Sequence changes in a two-helix minibinder against the molybdopterin synthase sulfur carrier subunit

The target is the bacterial molybdopterin synthase sulfur carrier subunit, a small protein that supplies sulfur for making the molybdenum cofactor. The binder is a 69-residue minibinder.

Target sequence: MAKIWIPALLQDLTEGHQHLDVPGETVRDVIMLLEEKYPGIAHRLIEDGKIRPGMSVVVDNTVSPLGLRHKLTESSEVHFLPALSGG
Starting binder sequence: PLSNRQLSEIIDTLVIIRVGLIAMANYAKAQGDTKSFEEIEAIIKTNKIIYEKTYEKVEELKEENKKLQ

Here is the predicted structure of the unmutated complex.
Amino acid sequence: MAKIWIPALLQDLTEGHQHLDVPGETVRDVIMLLEEKYPGIAHRLIEDGKIRPGMSVVVDNTVSPLGLRHKLTESSEVHFLPALSGG
Amino acid sequence: PLSNRQLSEIIDTLVIIRVGLIAMANYAKAQGDTKSFEEIEAIIKTNKIIYEKTYEKVEELKEENKKLQ
């Protein structure tokens, strides 16, 4: 299970949980599993089949250029962080 | 007093800084700039120490806020 870190802005949707262990093979899978438990969170993370503008996917402390397609392992740590685009 | 959301925003900020530092270290390494790489790695270690102490304090404050709810 990958460790998923929920940004402060979205923690209202995850009942205040800052991190969760989620079984998923990709970032997309993780977001869909989160949506099943916490309705509304996929809308905050995905727009038009892509990570929303102004949101970044960080895997193992590096911004993911693959975004939703990034494949995860059981040792993966994923952060969804606002406004890390650029550079 | 800071809300739980504001406390979590402090943690988000430290993670954003960590991600940026790692990106800079990777760039220095790719350029063969060993001196810059080593200096940035030392800053990353300091950031991790600050992060851990801050995370513990934030969790304490969040628990205190729950008791006020």

The effect of each sequence change was inferred from how a structure prediction model judged the interface; the structures are computed too, and nothing here was measured.

The site on the target is mixed in character. W5, V58 and L81 lie on strands, with L84 in a nearby loop, and together they offer greasy surface. H19 and H79, also on strands, add aromatic rings that can hydrogen-bond. Around them sit a short helical stretch with A8, L9 and Q11, and loops containing P7, G16, H17, Q18, N61, T62 and V63.

In the starting model, the binder's first helix did most of the work. Its R5 lay against target L9, S8 touched A8 and hydrogen-bonded to Q11, and D12 hydrogen-bonded to the backbone of A8. Further along, V15 met H79, I16 met L81 and L84, V19 met V58 and N61, and R18 both touched and hydrogen-bonded to N61. From the second helix, Y55 lay against W5 and hydrogen-bonded to H19.

The first mutant combined I11S, I22V and T46I. On helix 1, I11 made only a glancing contact with target Q18, while I22 rested on N61. T46, on helix 2, had no lasting contact with the target. Predicted affinity increased greatly, and all three mutations were carried forward as the running best. S11 and I46 touched nothing on the target, and V22 only grazed N61 and T62. Elsewhere, R5 now also reached A8, Y51 reached W5, and the backbone of Y55 hydrogen-bonded to Q18, while the Y55 hydrogen bond to H19 was gone. The gain may therefore have come from a shift in how the helices sat, but the three mutations cannot be separated.

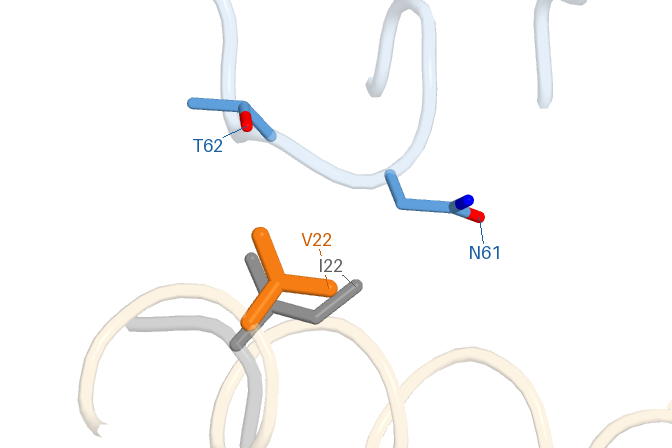
Close-up of I22V near target residues N61 and T62, with the old side chain in gray, the new one in orange and the target's residues in blue. These views use one predicted model apiece and draw its polar contacts as dashes; a bond that most other predictions lack is treated as absent in the text.

The next mutant carried T13I, Y51S and V58T. T13 on helix 1 made no target contact. On helix 2, Y51 lay against W5 and hydrogen-bonded to H79, and V58 sat against Q18. Predicted affinity was essentially unchanged, so the running best stayed in place. I13 and S51 had no target contact, T58 still touched Q18, and Y55 regained its hydrogen bond to H19. Losing a large aromatic side chain at 51 without a predicted penalty was notable, though a gain and a loss could have cancelled within the group.

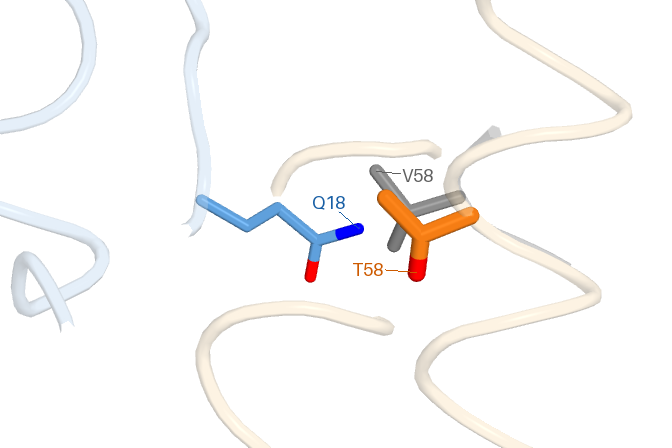
Close-up of V58T beside target residue Q18.

R5L, S8A and V15I came next, all on helix 1. In the running best, R5 lay against A8 and L9, S8 touched A8 and hydrogen-bonded to Q11, and V15 covered H79 and L81. Predicted affinity decreased greatly, and the mutant was dropped. L5 kept A8 but lost L9, A8 of the binder kept only its contact with the target's own A8, and I15 held both of its neighbors. Alanine's side chain cannot hydrogen-bond, so the lost link to Q11 probably contributed, but the group does not show how much.

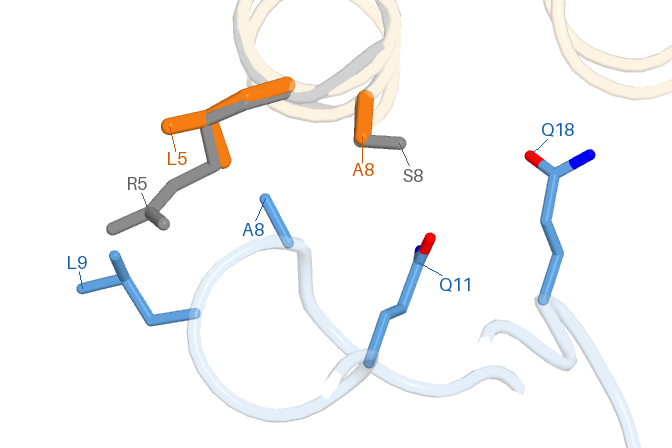
Close-up of S8A and R5L near target residues A8, L9, Q11 and Q18.

Another helix 1 mutant joined D12Q, R18E and V19I. D12 touched P7 and L81 and hydrogen-bonded to the backbone of A8; R18 touched and hydrogen-bonded to N61; V19 nestled among V58, N61 and L84. The combination was expected to hurt badly, and the running best was kept. The model no longer placed the binder reliably, so there are no new contacts to interpret. Two side chains changed charge, one of them from positive to negative, which may have unsettled the interface.

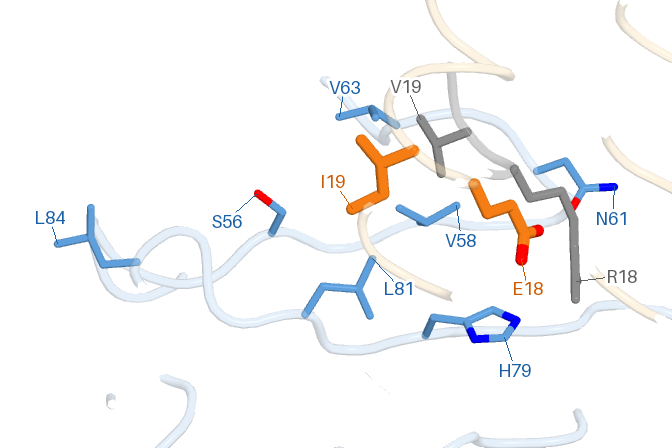
Close-up of V19I and R18E near target residues S56, V58, N61, V63, H79, L81 and L84.

The mutant with S8V, D12P and V58T altered both helices. S8 and D12 held the A8 region through the hydrogen bonds already described, and V58 sat against Q18. Predicted affinity fell sharply, leaving the running best as it was. Again the binder had no dependable placement. Proline fits poorly in the middle of a helix, so D12P is a likely contributor, though not an isolated one.

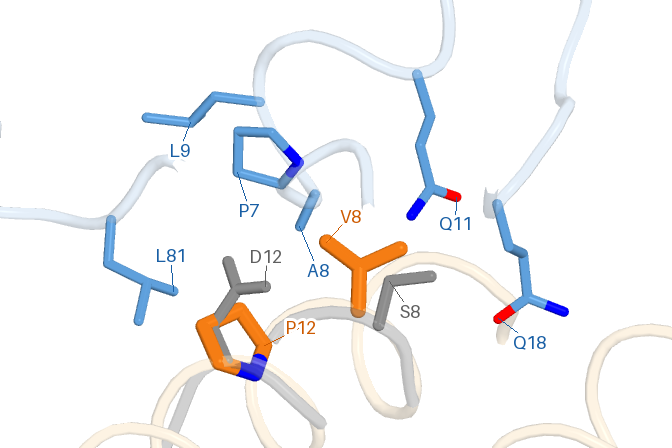
Close-up of S8V and D12P near target residues P7, A8, L9, Q11, Q18 and L81, with the variant laid onto the earlier design's pose.

Next came E9Y, E59Q and K62R. E9, on helix 1, only brushed A8. On helix 2, E59 hydrogen-bonded to Q18, and K62 hydrogen-bonded to the backbone of G16. The change was expected to hurt substantially, and it was not carried forward. Y9 gained contact with A8 and L9, and R62 kept the G16 hydrogen bond while adding contact with that residue. Q59, however, merely grazed Q18. R5 lost A8, and Y55 lost both W5 and its backbone hydrogen bond to Q18, though it hydrogen-bonded to H19. The loss of negative charge at 59 may have mattered, but new contacts at 9 and 62 clearly did not rescue the group.

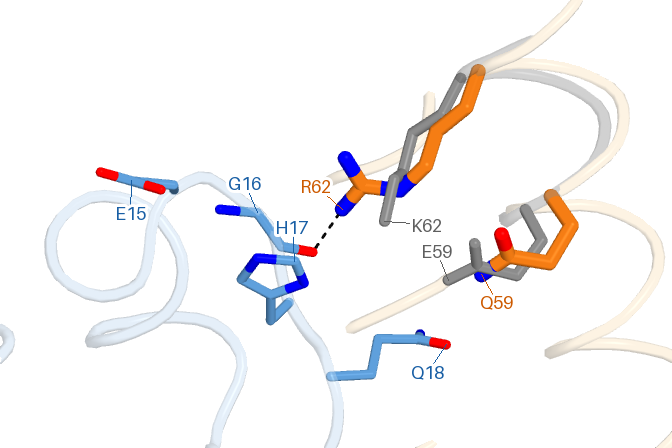
Close-up of K62R and E59Q near target residues E15, G16, H17 and Q18.

V58T was then tried alone, replacing the valine that rested against Q18. Predicted affinity decreased greatly, and valine stayed in the running best. T58 still touched Q18, and the only listed loss was the contact between R5 and A8. Threonine is similar in size but more polar, which may be less suitable here; the contacts themselves do not account for so large a drop. The earlier neutral result with V58T therefore suggests that one of its companions, T13I or Y51S, offset a cost.

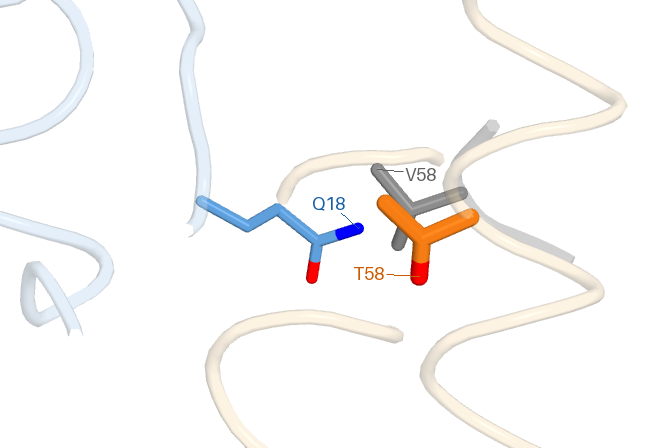
Close-up of V58T beside target residue Q18.

I16N, Y55F and E59D formed the next mutant. I16 lay against L84, Y55 covered W5, Q18 and H19 and used its backbone to hydrogen-bond to Q18, and E59 hydrogen-bonded to Q18. A large loss of affinity was predicted, so the mutations were discarded. N16 had only a faint contact with L81, F55 kept its three neighbors without the backbone hydrogen bond, and D59 still hydrogen-bonded to Q18. Putting a polar asparagine where a greasy side chain met leucine is a plausible cause, but the shared trial leaves room for the others.

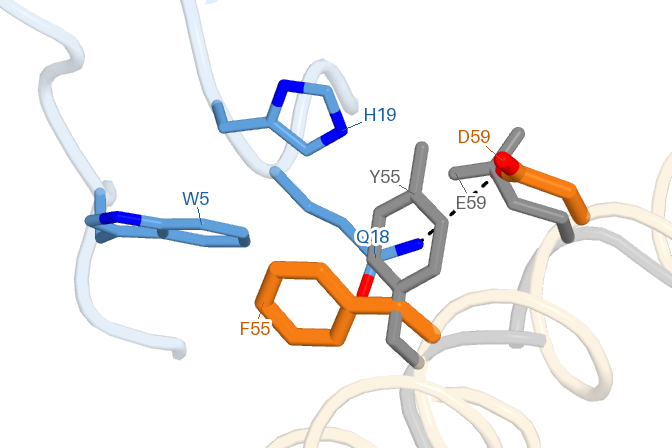
Close-up of Y55F and E59D near target residues W5, Q18 and H19.

R18K, Y51F and Y55D followed. R18 touched and hydrogen-bonded to N61, Y51 lay against W5 and hydrogen-bonded to H79, and Y55 covered W5, Q18 and H19. Predicted affinity went down by a wide margin, and the running best was unchanged. K18 kept contact with N61 but lost the hydrogen bond. F51 touched W5 and H79. D55 still met W5 and hydrogen-bonded to Q18 and H19, while E59 lost its hydrogen bond to Q18 and S8 gained one there. Aspartate lacks tyrosine's aromatic surface, so it may cover this patch less well, even with hydrogen bonds in place.

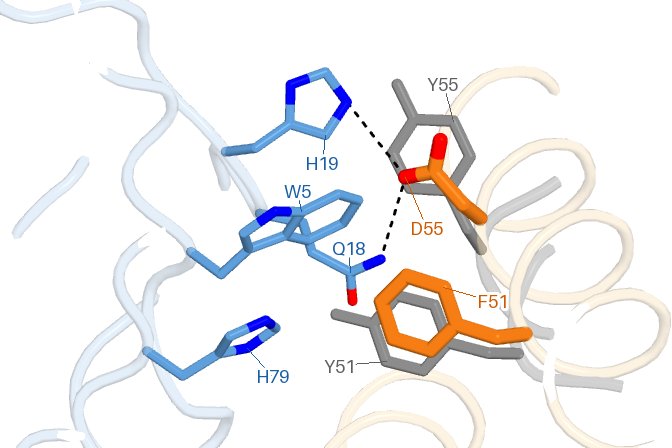
Close-up of Y55D and Y51F near target residues W5, Q18, H19 and H79.

In another mutant, D12I, R18Y and E59H replaced three side chains that each hydrogen-bonded to the target: D12 to the backbone of A8, R18 to N61, and E59 to Q18. The model expected this to hurt severely, and none of the three was retained. No trustworthy arrangement of the complex emerged. Isoleucine cannot make a side-chain hydrogen bond, so the loss at D12 may be part of the explanation, though all three positions changed together.

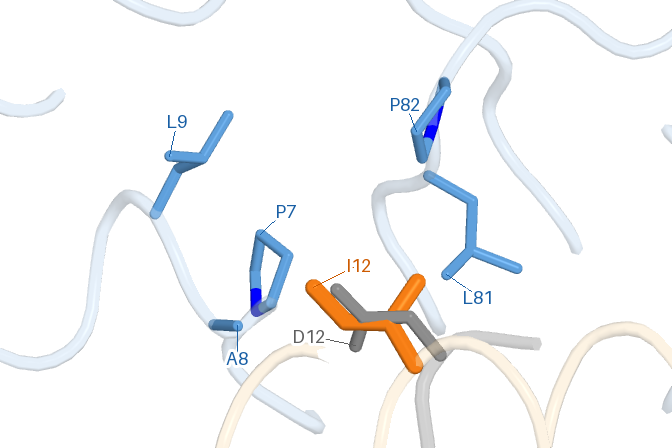
Close-up of D12I near target residues P7, A8, L9, L81 and P82, with the variant laid onto the earlier design's pose.

E9F, V15L and V22T were combined next on helix 1. E9 brushed A8, V15 sat against H79 and L81, and V22 grazed N61 and T62. Predicted affinity decreased greatly; the running best kept its original residues at all three positions. With no reliable placement, the contacts cannot explain the result. Leucine's greater size at 15 could be awkward against the target, but that remains a guess within a group.

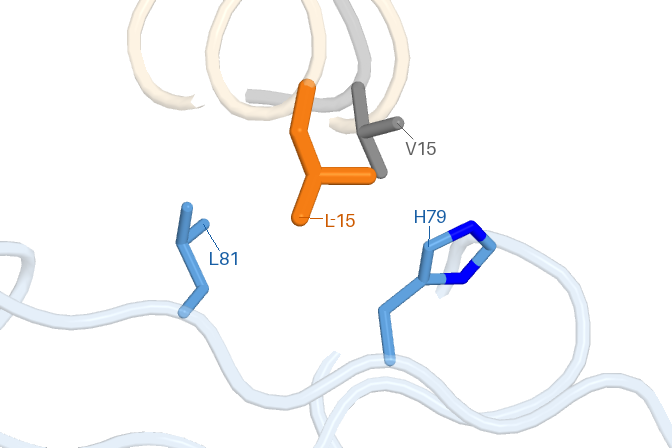
Close-up of V15L near target residues H79 and L81.

K62Y was a single mutation near the end of helix 2, replacing the lysine that hydrogen-bonded to the backbone of G16. It was expected to hurt strongly, and lysine was retained. Y62 moved its contact to E15. Y55 gained side-chain hydrogen bonds to the backbones of I6 and Q18 but lost its own backbone hydrogen bond to Q18 and its contact with H19; R5 also lost A8. Tyrosine brings aromatic surface but not lysine's positive charge, and it did not preserve the link to G16.

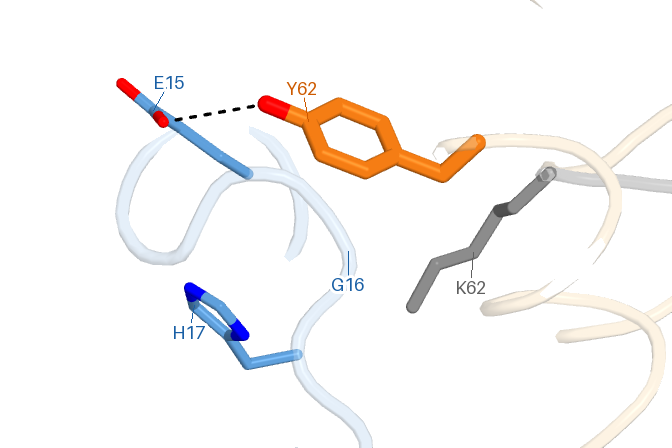
Close-up of K62Y near target residues E15, G16 and H17.

R5M, also made alone, changed the arginine that lay against A8 and L9. Predicted affinity decreased plainly, though less than in the worst mutants, and R5 remained in the running best. M5 kept A8 but lost L9. Methionine is greasy and flexible but uncharged, so both the missing contact and the lost positive charge may have contributed.

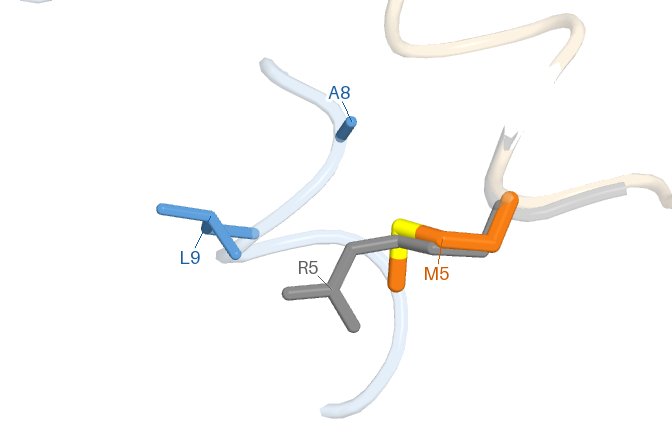
Close-up of R5M near target residues A8 and L9.

E56K reversed a charge on helix 2 at a position with no lasting target contact. The prediction barely moved, and the running best stayed as it was. K56 also touched nothing on the target. K62 added contact with G16, while R5 lost A8 and Y55 lost Q18 and H19. A side chain away from the target can probably tolerate such a change, and these small shifts in contacts evidently need not alter the predicted outcome.

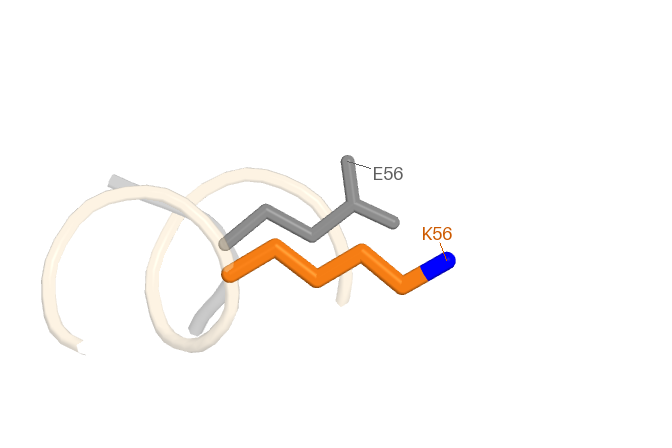
Close-up of E56K, with no target residue close enough to be drawn.

K62S returned to the position that hydrogen-bonded to the backbone of G16, this time with a short polar side chain. Predicted affinity fell heavily, so K62 was kept. S62 lost G16 and only skimmed Q18. Y55 gained a hydrogen bond to H19, but its backbone hydrogen bond to Q18 and the one from E59 to Q18 both disappeared. Serine can hydrogen-bond, but it is much shorter than lysine and probably cannot reach the same partner.

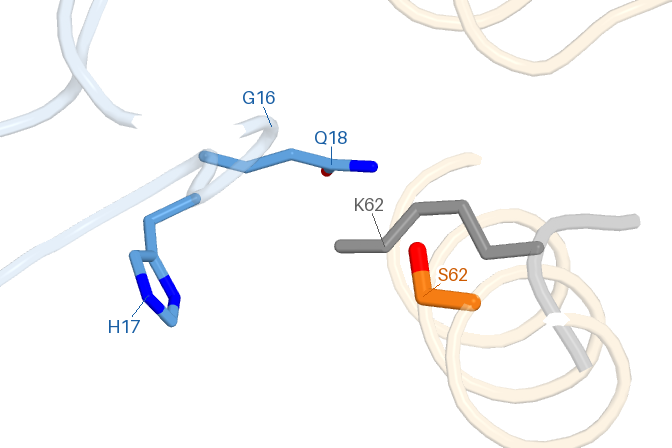
Close-up of K62S near target residues G16, H17 and Q18.

K62L tested a greasy side chain of moderate length in place of the same lysine and its hydrogen bond to G16. A large decrease in affinity was predicted, and lysine again stayed. The model gave no dependable placement, so no replacement contacts can be described. Leucine has neither the charge nor the hydrogen-bonding ability of lysine, which likely makes it a poor substitute.

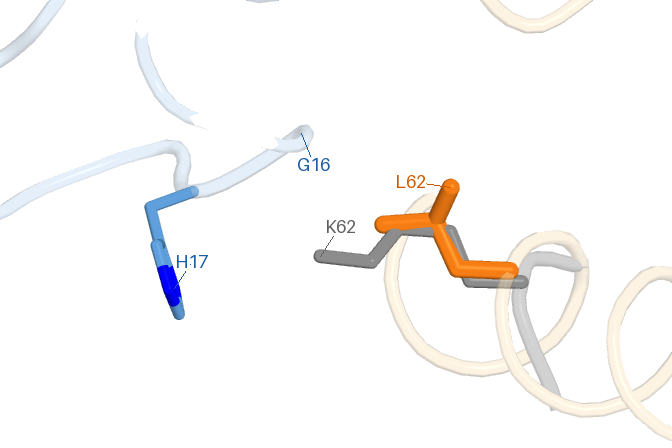
Close-up of K62L near target residues G16 and H17, with the variant laid onto the earlier design's pose.

Y51S, seen earlier in a group, was then made alone. It removed the tyrosine that lay against W5 and hydrogen-bonded to H79. Predicted affinity increased plainly, and S51 became part of the running best. The serine had no lasting target contact, while Y55 gained a hydrogen bond to H19 and kept its place over W5. The smaller side chain may have left Y55 freer to settle, but the direct contacts alone would not have foretold an improvement.

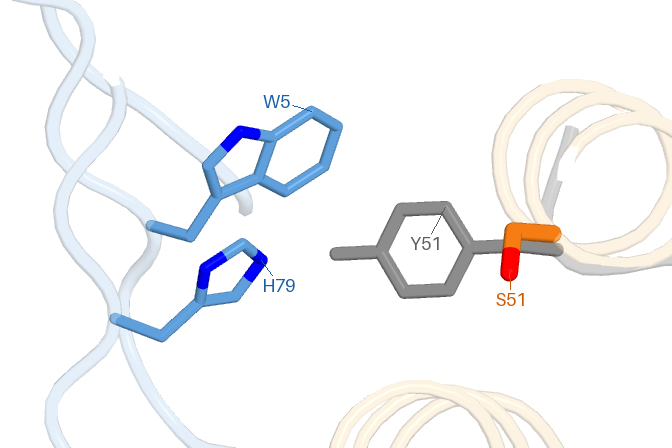
Close-up of Y51S near target residues W5 and H79.

On this updated background, V15S, V58G and K62S were combined. V15 covered H79 and L81, V58 rested on Q18, and K62 hydrogen-bonded to the backbone of G16. The combination was expected to be strongly harmful, and the running best was not replaced. S15 hydrogen-bonded to H79 and still touched L81, but G58 and S62 lost the target. S8 gained a hydrogen bond to Q18 and V19 gained L84, while Y55's backbone and E59 each lost a hydrogen bond to Q18. Removing greasy surface at 15 and 58 probably weakened the fit, alongside the loss at 62.

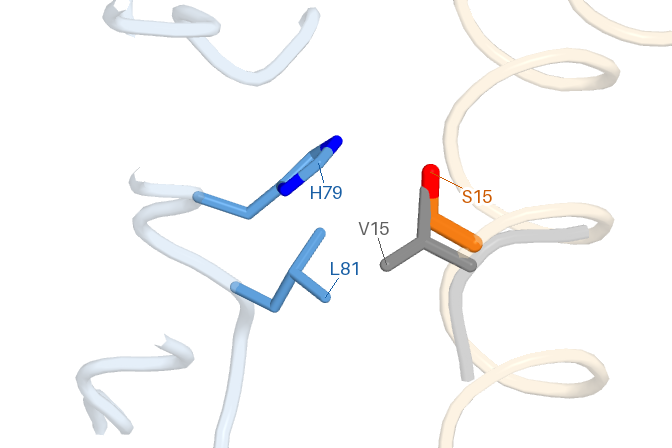
Close-up of V15S near target residues H79 and L81.

The mutant with E9V, R18N and Y55W again touched both helices. E9 brushed A8, R18 touched and hydrogen-bonded to N61, and Y55 covered W5, Q18 and H19, with hydrogen bonds to Q18 through its backbone and to H19 through its side chain. Predicted affinity decreased greatly, and the running best stood. No reliable complex was modelled. Tryptophan is aromatic but bulkier than tyrosine, so crowding is possible, though the other two mutations may have been responsible.

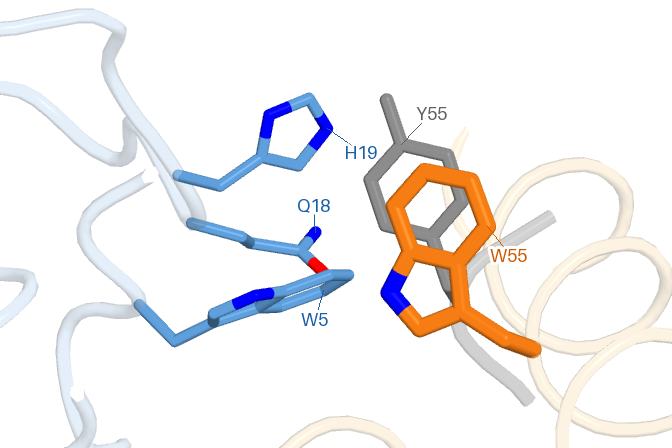
Close-up of Y55W near target residues W5, Q18 and H19.

The overall best design carried I11S, I22V, T46I and Y51S, and its predicted affinity was far higher than that of the starting binder.

Final binder sequence: PLSNRQLSEISDTLVIIRVGLVAMANYAKAQGDTKSFEEIEAIIKINKIISEKTYEKVEELKEENKKLQ

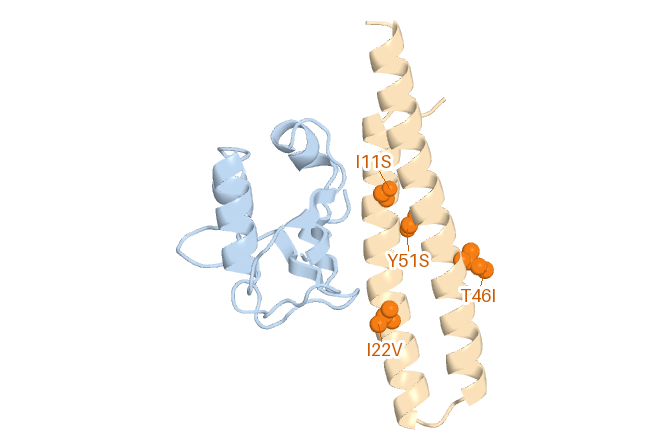
The whole final complex, with the target in pale blue, the binder in pale orange and the side chains that differ from the start shown as orange spheres.

What this target seems to want is a greasy face on helix 1, with polar side chains around it and a well-anchored second helix. The predictions favor valine at 15 against H79 and L81, isoleucine at 16 against L84, and valine at 19 against V58 and N61. Replacements there fell only within groups, so their individual costs remain uncertain. Around them, S8 reaches Q11, D12 reaches the backbone of A8, and R18 reaches N61. Keeping these hydrogen-bonding side chains is the safer reading, again without single-mutation proof. For R5 the evidence is cleaner: methionine alone was predicted to weaken binding.

On helix 2, K62 has the strongest support. Tyrosine, serine and leucine each lowered predicted affinity greatly on their own, which favors a long, positively charged side chain that can reach the backbone of G16. Arginine kept that contact, but it was tested only in a failing group, so it is not a proven substitute. V58 also appears particular, since threonine alone was costly despite still touching Q18. Y55 and E59 join W5, Q18 and H19 to the helix; tyrosine and glutamate are favored there, with the doubt that comes from grouped changes.

The predictions advise against proline within helix 1, against trading K62's reach for bulk or grease, and against assuming that more contact means better binding. Y51 touched W5 and H79, yet serine was predicted to be better. Away from the interface there is more freedom, as E56K suggests, although the first group of mutations shows that changes with little direct contact can still accompany a large predicted gain.